Researcher: The surface the nanobody covers is a patch of helices and neighbouring loops on a bacterial thioredoxin family protein.

The target sequence is: MKVEVLGPGCKNCDDLYSNVLKAVEQAGLTGKVQVEKVEDIDYFIKMGVFSTPALVIDGQIVSTSRVLSADEVVEAFQGHGIC

The starting nanobody is: EVQLVESGGGLVQPGGSLRLSCAASRFPFSDNNMYWVRQAPGKGLEWVSEISPDGRTIKYPDSVKGRFTISRDNAKNTLYLQMNSLRPEDTAVYYCAAMLPIEEDGDPVARLYRGQGTLVTVSS

Computed backbone of the complex, before any changes:
Amino acid sequence: MKVEVLGPGCKNCDDLYSNVLKAVEQAGLTGKVQVEKVEDIDYFIKMGVFSTPALVIDGQIVSTSRVLSADEVVEAFQGHGIC
Amino acid sequence: EVQLVESGGGLVQPGGSLRLSCAASRFPFSDNNMYWVRQAPGKGLEWVSEISPDGRTIKYPDSVKGRFTISRDNAKNTLYLQMNSLRPEDTAVYYCAAMLPIEEDGDPVARLYRGQGTLVTVSS
């Protein structure tokens, strides 16, 4: 499973990334999930992401323009059948 | 509010050329990366070109590399796309775009802005 945090290096993007890492630990997925920060804007366009920060799980846009809490990220993982 | 107005589209035969223009206003054009994106009928958005604020870093996907040339005139707040050796698969609405900060309560977020687009049709 690949989890991507999209943003041009903003503070809210860093906060979302931190919350994703917390959610991975809370869900017991450490080492089973590949988490990346993506700052390349041509990738955002390819993915159809027009607002940041954005959370993308296995190529699906989960949220944009929001800093999800760790609990909300865990819920997103559950929606993708991973935990 | 950010304003981007594309022009220069039209009907052209395969192998032909067009030059697109984008008039930009209400944001610091010369400080920002600028992009061309396109949307073919029934398809999603496709990135076509990127140019840095000083015009020195330019990127293209392989599908247009060698045929399209992006440029900018910061004194006129204008972005250009020279399209040569056009093919039917280049038919699309072409948009000028920028990723800009949104006015927010202290939080730096960014949004991709684009204009209404200009239609390019490549057909015999």

Modeller: Every structure and binding outcome here is a model's prediction, with no experiment behind it. Residues are numbered sequentially along each chain, without an antibody scheme.

Researcher: Each candidate mutates the best nanobody so far, the parent sequence. The first changes tyrosine 35 to asparagine in CDR1 and proline 108 to tryptophan in CDR3. True or false: it binds about as well as the start?

Modeller: False; it is predicted to bind better and becomes the parent sequence. The start has no reliable placement on the target. Now Asn35 rests against target Ile41, and Trp108 makes a backbone hydrogen bond to target Asn12. Either mutation could be responsible.

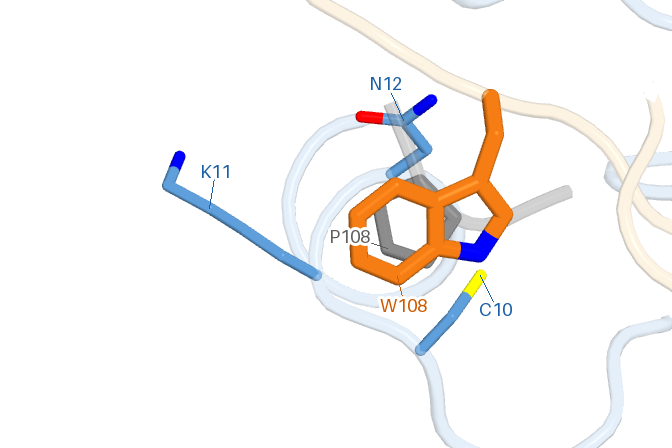
Proline 108 to tryptophan beside target Cys10, Lys11 and Asn12, with the old side chain gray, the new one orange and target residues blue. Here and below, any dashes link polar atoms that lie close in one sampled model; the description keeps to bonds found in a majority of the models.

Researcher: Good or bad for binding: glutamate 50 to aspartate in CDR2, with leucine 112 to methionine in CDR3?

Modeller: Neither, by prediction, so the parent sequence stays. Glu50 only grazes target Ile41, whereas Asp50 forms a salt bridge with target Lys46. Met112 keeps leucine's contacts with target Phe50 and adds Ile45. The nanobody shifts: Asn33 meets target Asp42, Asn35 moves to target Ile45, Trp47 trades target Asp42 for Lys46, and Trp108 loses its hydrogen bond. Gains and losses may cancel.

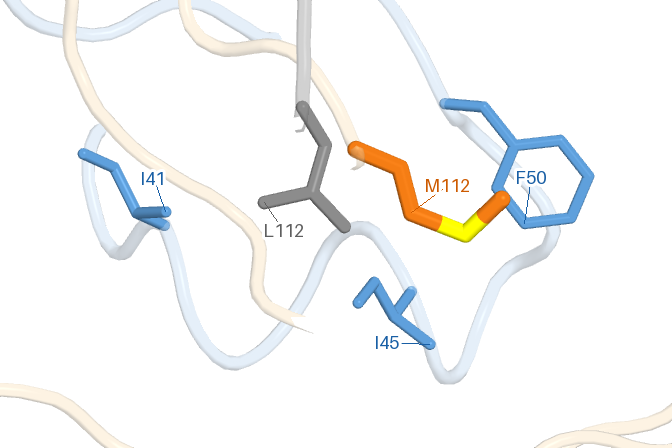
Leucine 112 to methionine beside target Ile41, Ile45 and Phe50.

Researcher: Glutamate 50 to aspartate with proline 101 to valine, in CDR3, would impair recognition. True?

Modeller: Not true; predicted recognition improves greatly, and both mutations carry forward. The nanobody shifts with the same exchanges, and the salt bridge to target Lys46 forms again. Where Pro101 has no steady contact, Val101 sits against target Pro8 and Ile41. Since the previous candidate also has Asp50, this hydrophobic packing is the likelier cause, though valine is not tested alone.

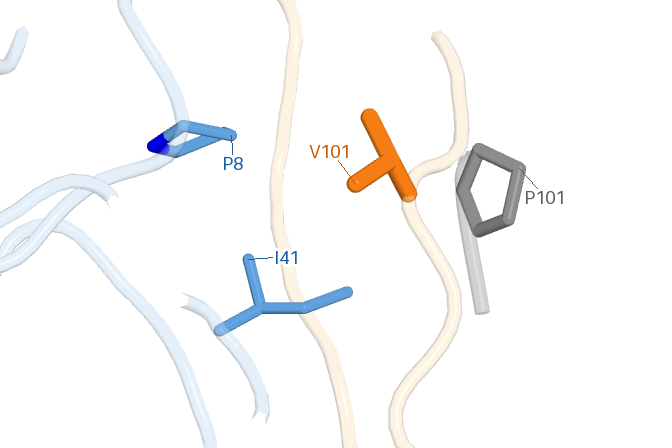
Proline 101 to valine beside target Pro8 and Ile41, with the old binder laid onto the new pose.

Researcher: Sort this as stronger, weaker or unchanged: asparagine 33 to histidine in CDR1, tryptophan 108 to tyrosine and leucine 112 to methionine.

Modeller: A stronger binder in the model, and the new parent sequence. Each residue does what its predecessor does. His33 touches and hydrogen-bonds to target Asp42, Tyr108 brushes target Pro8 and Cys10, and Met112 lies against target Ile45 and Phe50, with a backbone bond to the latter. Binder Asp50 even loses its salt bridge, so the contacts don't explain the gain.

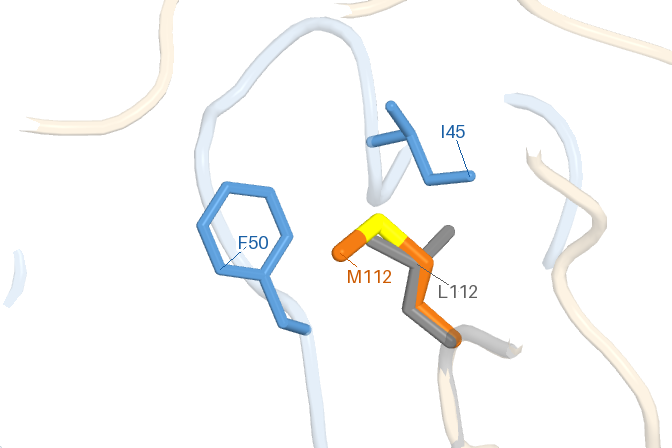
Leucine 112 to methionine beside target Ile45 and Phe50.

Researcher: Does histidine 33 to arginine, with valine 109 to glutamine in CDR3, favour binding or disfavour it?

Modeller: It strongly disfavours predicted binding. Arg33 replaces the hydrogen bond to target Asp42 with a salt bridge, and binder Asp50 regains its bridge to target Lys46. Gln109, like valine, hardly reaches the target. However, binder Ala110 comes away from target Ile41, suggesting that charge pairs don't make up for disturbed CDR3 packing.

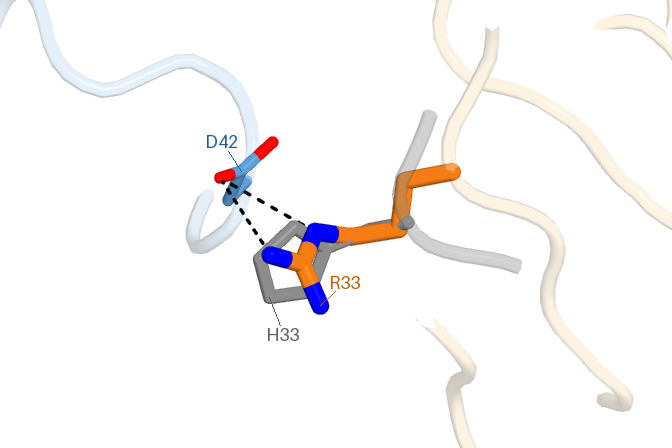
Histidine 33 to arginine beside target Asp42.

Researcher: Take histidine 33 to asparagine, valine 101 to proline and methionine 112 to leucine. This candidate and the parent sequence bind about equally: true or false?

Modeller: False; it is predicted to bind far worse. Asn33 touches target Asp42 without the hydrogen bond, and Pro101 keeps target Ile41 but loses Pro8. Leu112 preserves methionine's contacts. Binder Val37 gains target Ile45 while Met99 loses it, and binder Asp50 approaches the similarly charged target Asp42. Several small penalties may be adding up.

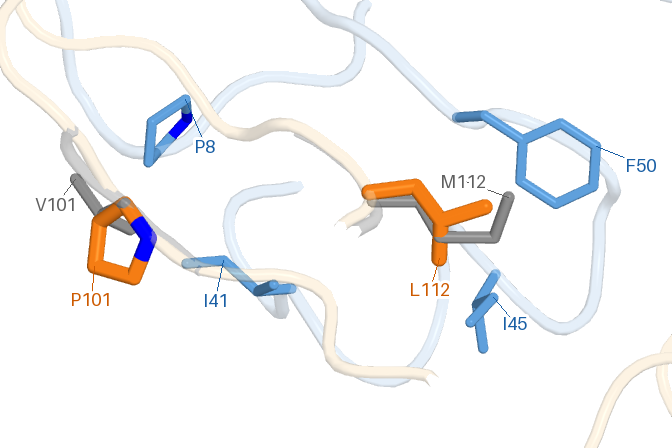
Methionine 112 to leucine and valine 101 to proline beside target Pro8, Ile41, Ile45 and Phe50.

Researcher: Is tyrosine 108 to tryptophan, with methionine 112 to leucine, good or bad for binding?

Modeller: Bad, according to the prediction. Both positions keep their contacts, but binder Met99 loses target Phe44, binder Ala110 loses target Ile41, and Asp50 again nears target Asp42. The effect seems indirect, perhaps through how CDR3 settles.

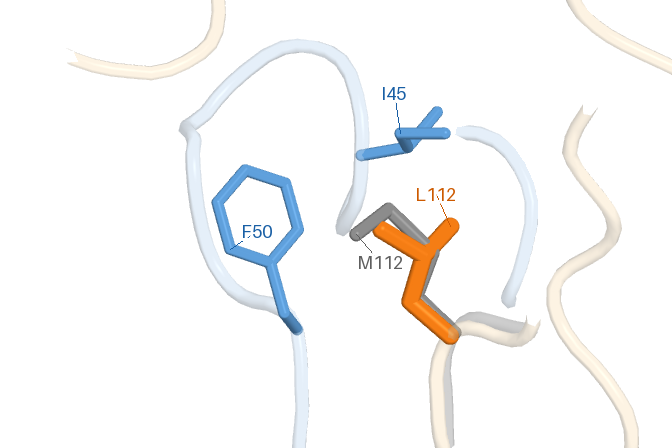
Methionine 112 to leucine beside target Ile45 and Phe50.

Researcher: Methionine 99 to tryptophan and alanine 110 to glycine, both in CDR3, would impair recognition. True?

Modeller: True; modelled recognition suffers badly, and no dependable pose remains. In the parent sequence, Met99 nestles among target Ile41, Phe44, Ile45 and Phe50. Ala110 fits against target Pro8, Ile41 and Phe44 while its backbone bonds to Thr52. Tryptophan may be too bulky, and glycine removes a methyl group and may loosen the loop.

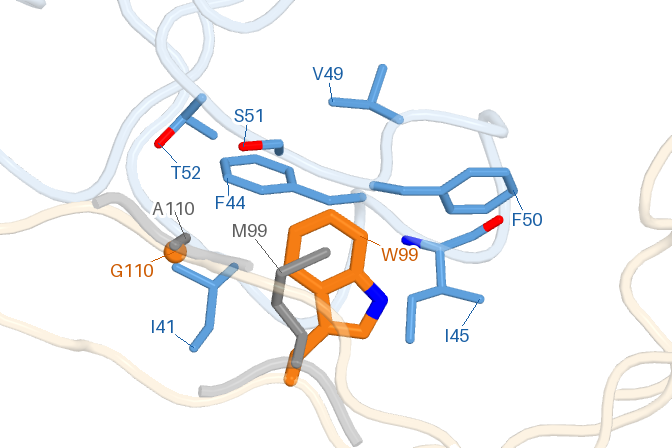
Methionine 99 to tryptophan and alanine 110 to glycine, laid onto the earlier pose, beside target Ile41, Phe44, Ile45, Phe50 and Thr52.

Researcher: Stronger, weaker or no change: valine 101 to leucine with valine 109 to isoleucine?

Modeller: Weaker, as computed. Leu101 keeps target Pro8 but loses Ile41, Ile109 remains peripheral, and binder Ala110 slips off target Pro8. Both mutations preserve hydrophobic character, so shape probably matters here too.

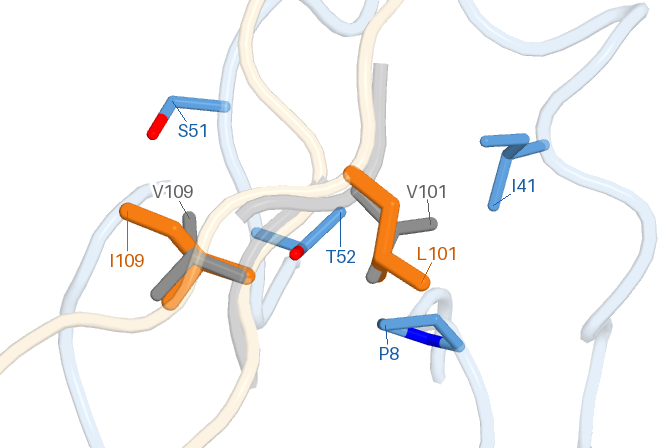
Valine 101 to leucine and valine 109 to isoleucine beside target Pro8, Ile41, Ser51 and Thr52.

Researcher: Is binding favoured or disfavoured by valine 101 to methionine with arginine 111 to histidine, also in CDR3?

Modeller: Heavily disfavoured, the model predicts. Met101, like leucine, reaches target Pro8 but misses Ile41. Position 111 only skims target Phe50 and Ser51 either way, and binder Asp107 loses its packing against target Asn12. Valine's compact branch may fit better than a longer chain, though histidine could share the blame.

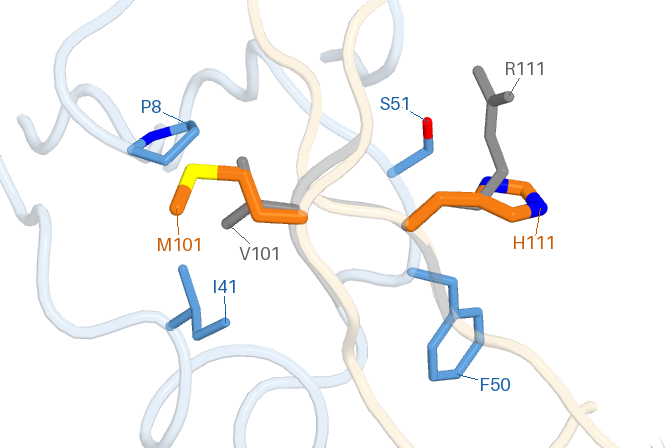
Valine 101 to methionine and arginine 111 to histidine beside target Pro8, Ile41, Phe50 and Ser51.

Researcher: True or false: binding stays about equal with valine 101 to phenylalanine, tyrosine 108 to methionine and methionine 112 to tyrosine?

Modeller: False; predicted binding is far worse, and the candidate cannot be placed with confidence. Aromatic rings may crowd the spots where Val101 meets target Pro8 and Ile41 and where Met112 meets target Ile45 and Phe50. The effect of replacing the lightly touching Tyr108 can't be separated.

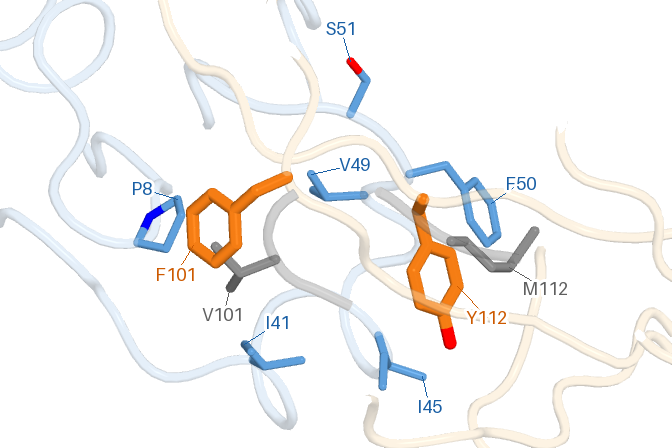
Methionine 112 to tyrosine and valine 101 to phenylalanine beside target Pro8, Ile41, Ile45 and Phe50.

Researcher: Valine 101 to tryptophan with arginine 111 to lysine would harm recognition. Is that true?

Modeller: True; computed recognition falls sharply, leaving no trustworthy pose. Lysine keeps the positive charge at a position with little contact, so suspicion falls more on tryptophan, whose large ring may not fit valine's place against target Pro8 and Ile41.

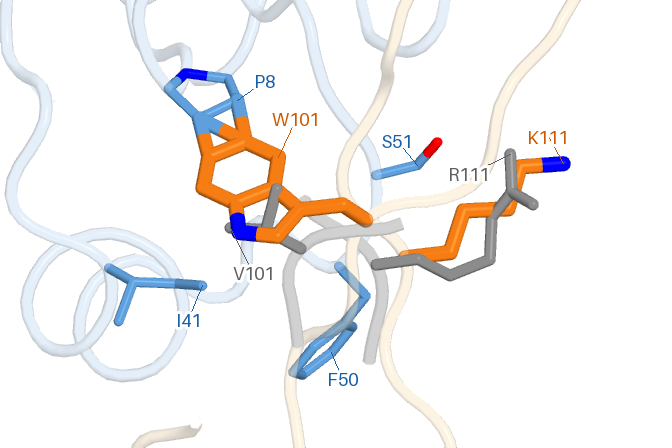
Valine 101 to tryptophan and arginine 111 to lysine beside target Pro8, Ile41, Phe50 and Ser51.

Researcher: Which bin takes asparagine 35 to tyrosine, alanine 98 to isoleucine in CDR3 and methionine 99 to tyrosine: stronger, weaker or unchanged?

Modeller: Much weaker by prediction, with no settled placement. In the parent sequence, Asn35 and Met99 both lean on target Ile45, and Ala98 just reaches it. Enlarging all three plausibly overfills the space around that helix residue.

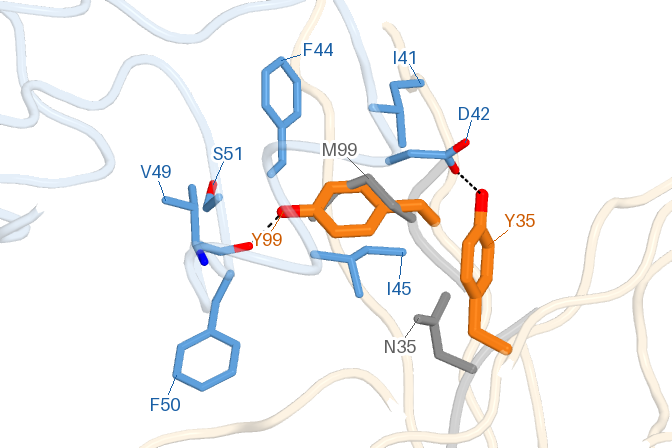
Methionine 99 to tyrosine and asparagine 35 to tyrosine beside target Ile41, Asp42, Phe44, Ile45 and Phe50.

Researcher: Do methionine 99 to aspartate, tyrosine 108 to lysine and arginine 111 to threonine favour binding or disfavour it?

Modeller: They greatly disfavour it in the model, and the pose becomes uncertain. Tyr108 and Arg111 have little direct contact to lose, but aspartate would put a charge among Met99's hydrophobic partners. Burying it there is probably costly.

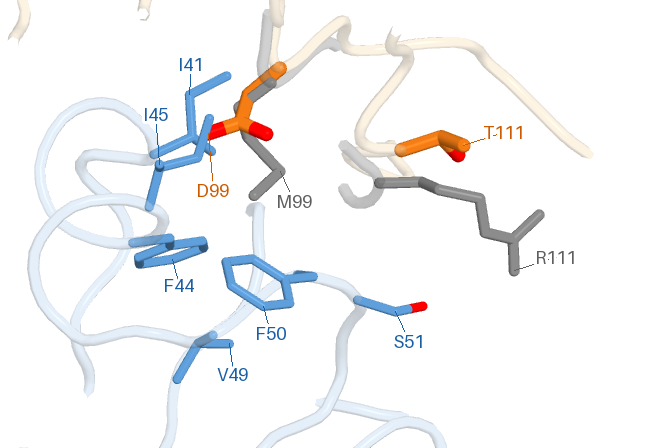
Methionine 99 to aspartate and arginine 111 to threonine, laid onto the earlier pose, beside target Ile41, Phe44, Ile45, Phe50 and Ser51.

Researcher: A candidate with histidine 33 to phenylalanine, methionine 99 to valine and arginine 111 to serine binds about like the parent sequence. True or false?

Modeller: False; it is expected to bind far worse and has no reliable pose. Phenylalanine cannot supply histidine's side-chain hydrogen bonding at target Asp42, and valine may be too short to span Met99's cluster. Serine's part is unclear.

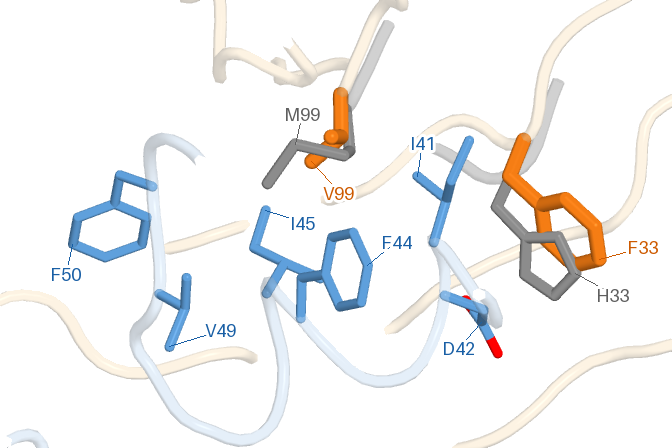
Methionine 99 to valine and histidine 33 to phenylalanine beside target Ile41, Asp42, Phe44, Ile45 and Phe50.

Researcher: Good or bad: methionine 99 to valine, tyrosine 108 to isoleucine and alanine 110 to threonine?

Modeller: Very bad for predicted binding, with no clear placement. Valine again shortens position 99, while threonine adds bulk and a hydroxyl where Ala110 fits against target Pro8, Ile41 and Phe44. All three new residues branch near the backbone, which might also reshape CDR3.

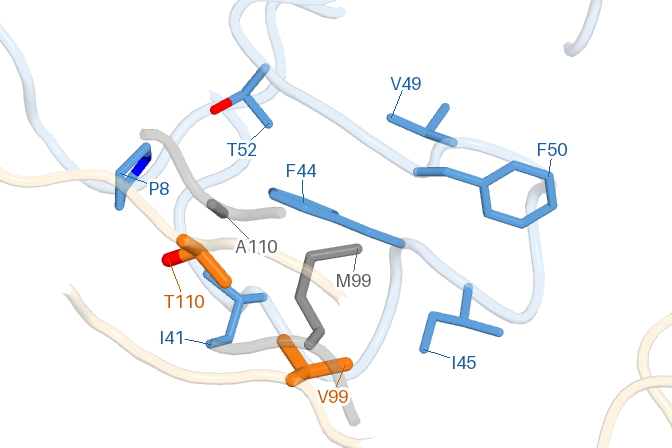
Alanine 110 to threonine and methionine 99 to valine, laid onto the earlier pose, beside target Pro8, Ile41, Phe44, Ile45, Phe50 and Thr52.

Researcher: Alanine 110 to glutamine with methionine 112 to valine would impair recognition. True?

Modeller: True; predicted recognition is severely impaired, and no convincing pose emerges. Ala110 and Met112 pair their backbones with target Thr52 and Phe50, respectively. Glutamine's bulk could prise that pairing apart, and valine may fall short of target Ile45.

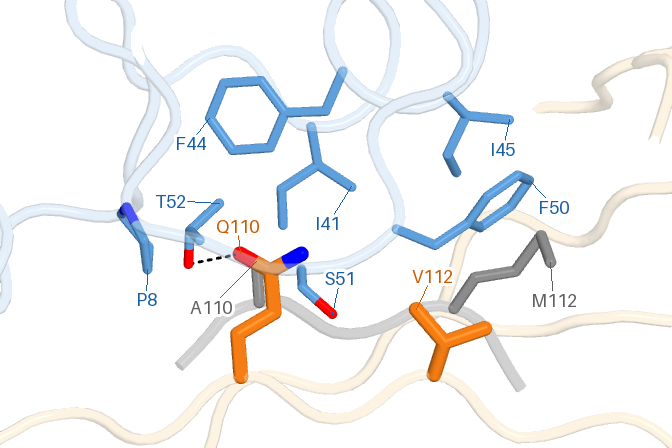
Alanine 110 to glutamine and methionine 112 to valine beside target Pro8, Ile41, Phe44, Ile45, Phe50 and Thr52.

Researcher: Sort aspartate 107 to tyrosine with tyrosine 108 to methionine, both in CDR3: stronger, weaker or no change?

Modeller: A far weaker binder, as modelled. Asp107 lies against target Cys10, Lys11 and Asn12, hydrogen-bonding to the backbone of Lys11 and Asn12 and also to the Asn12 side chain. Tyr107 still touches Lys11 and Asn12 but loses Cys10 and those bonds. Met108 stays marginal, like tyrosine, so losing the small carboxylate is the likelier cause.

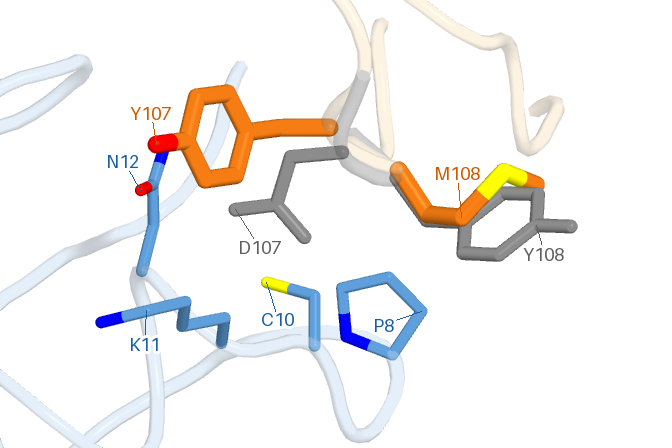
Aspartate 107 to tyrosine and tyrosine 108 to methionine beside target Pro8, Cys10, Lys11 and Asn12.

Researcher: Which design is best overall?

Modeller: The fourth candidate, carrying His33, Asn35, Asp50, Val101, Tyr108 and Met112. It is predicted to bind far better than the start, with a confidently modelled interface.

Its sequence is: EVQLVESGGGLVQPGGSLRLSCAASRFPFSDNHMNWVRQAPGKGLEWVSDISPDGRTIKYPDSVKGRFTISRDNAKNTLYLQMNSLRPEDTAVYYCAAMLVIEEDGDYVARMYRGQGTLVTVSS

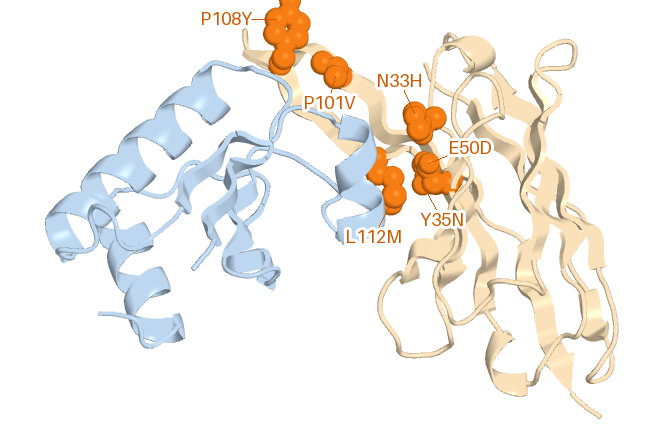
The whole final complex, with the target pale blue, the binder pale orange and side chains that differ from the start as orange spheres.

Researcher: What does this target want from a binder?

Modeller: The predictions favour a closely fitted, hydrophobic CDR3: flexible Met99 among target Ile41, Phe44, Ile45 and Phe50, compact Val101 against target Pro8 and Ile41, and small Ala110 and longer Met112 pairing their backbones with target Thr52 and Phe50. At the edges, they favour hydrogen bonding from Asp107 to target Lys11 and Asn12, and from His33 to target Asp42. Binder Asn35 and framework Trp47 cover target Ile45, while framework Leu45 meets target Phe50.

They argue against aromatic, short or charged replacements at binder position 99, anything larger than valine at 101, and replacing Asp107 or Ala110. Extra salt bridges don't reliably help. Because every candidate combines mutations, these preferences for single positions remain inferences.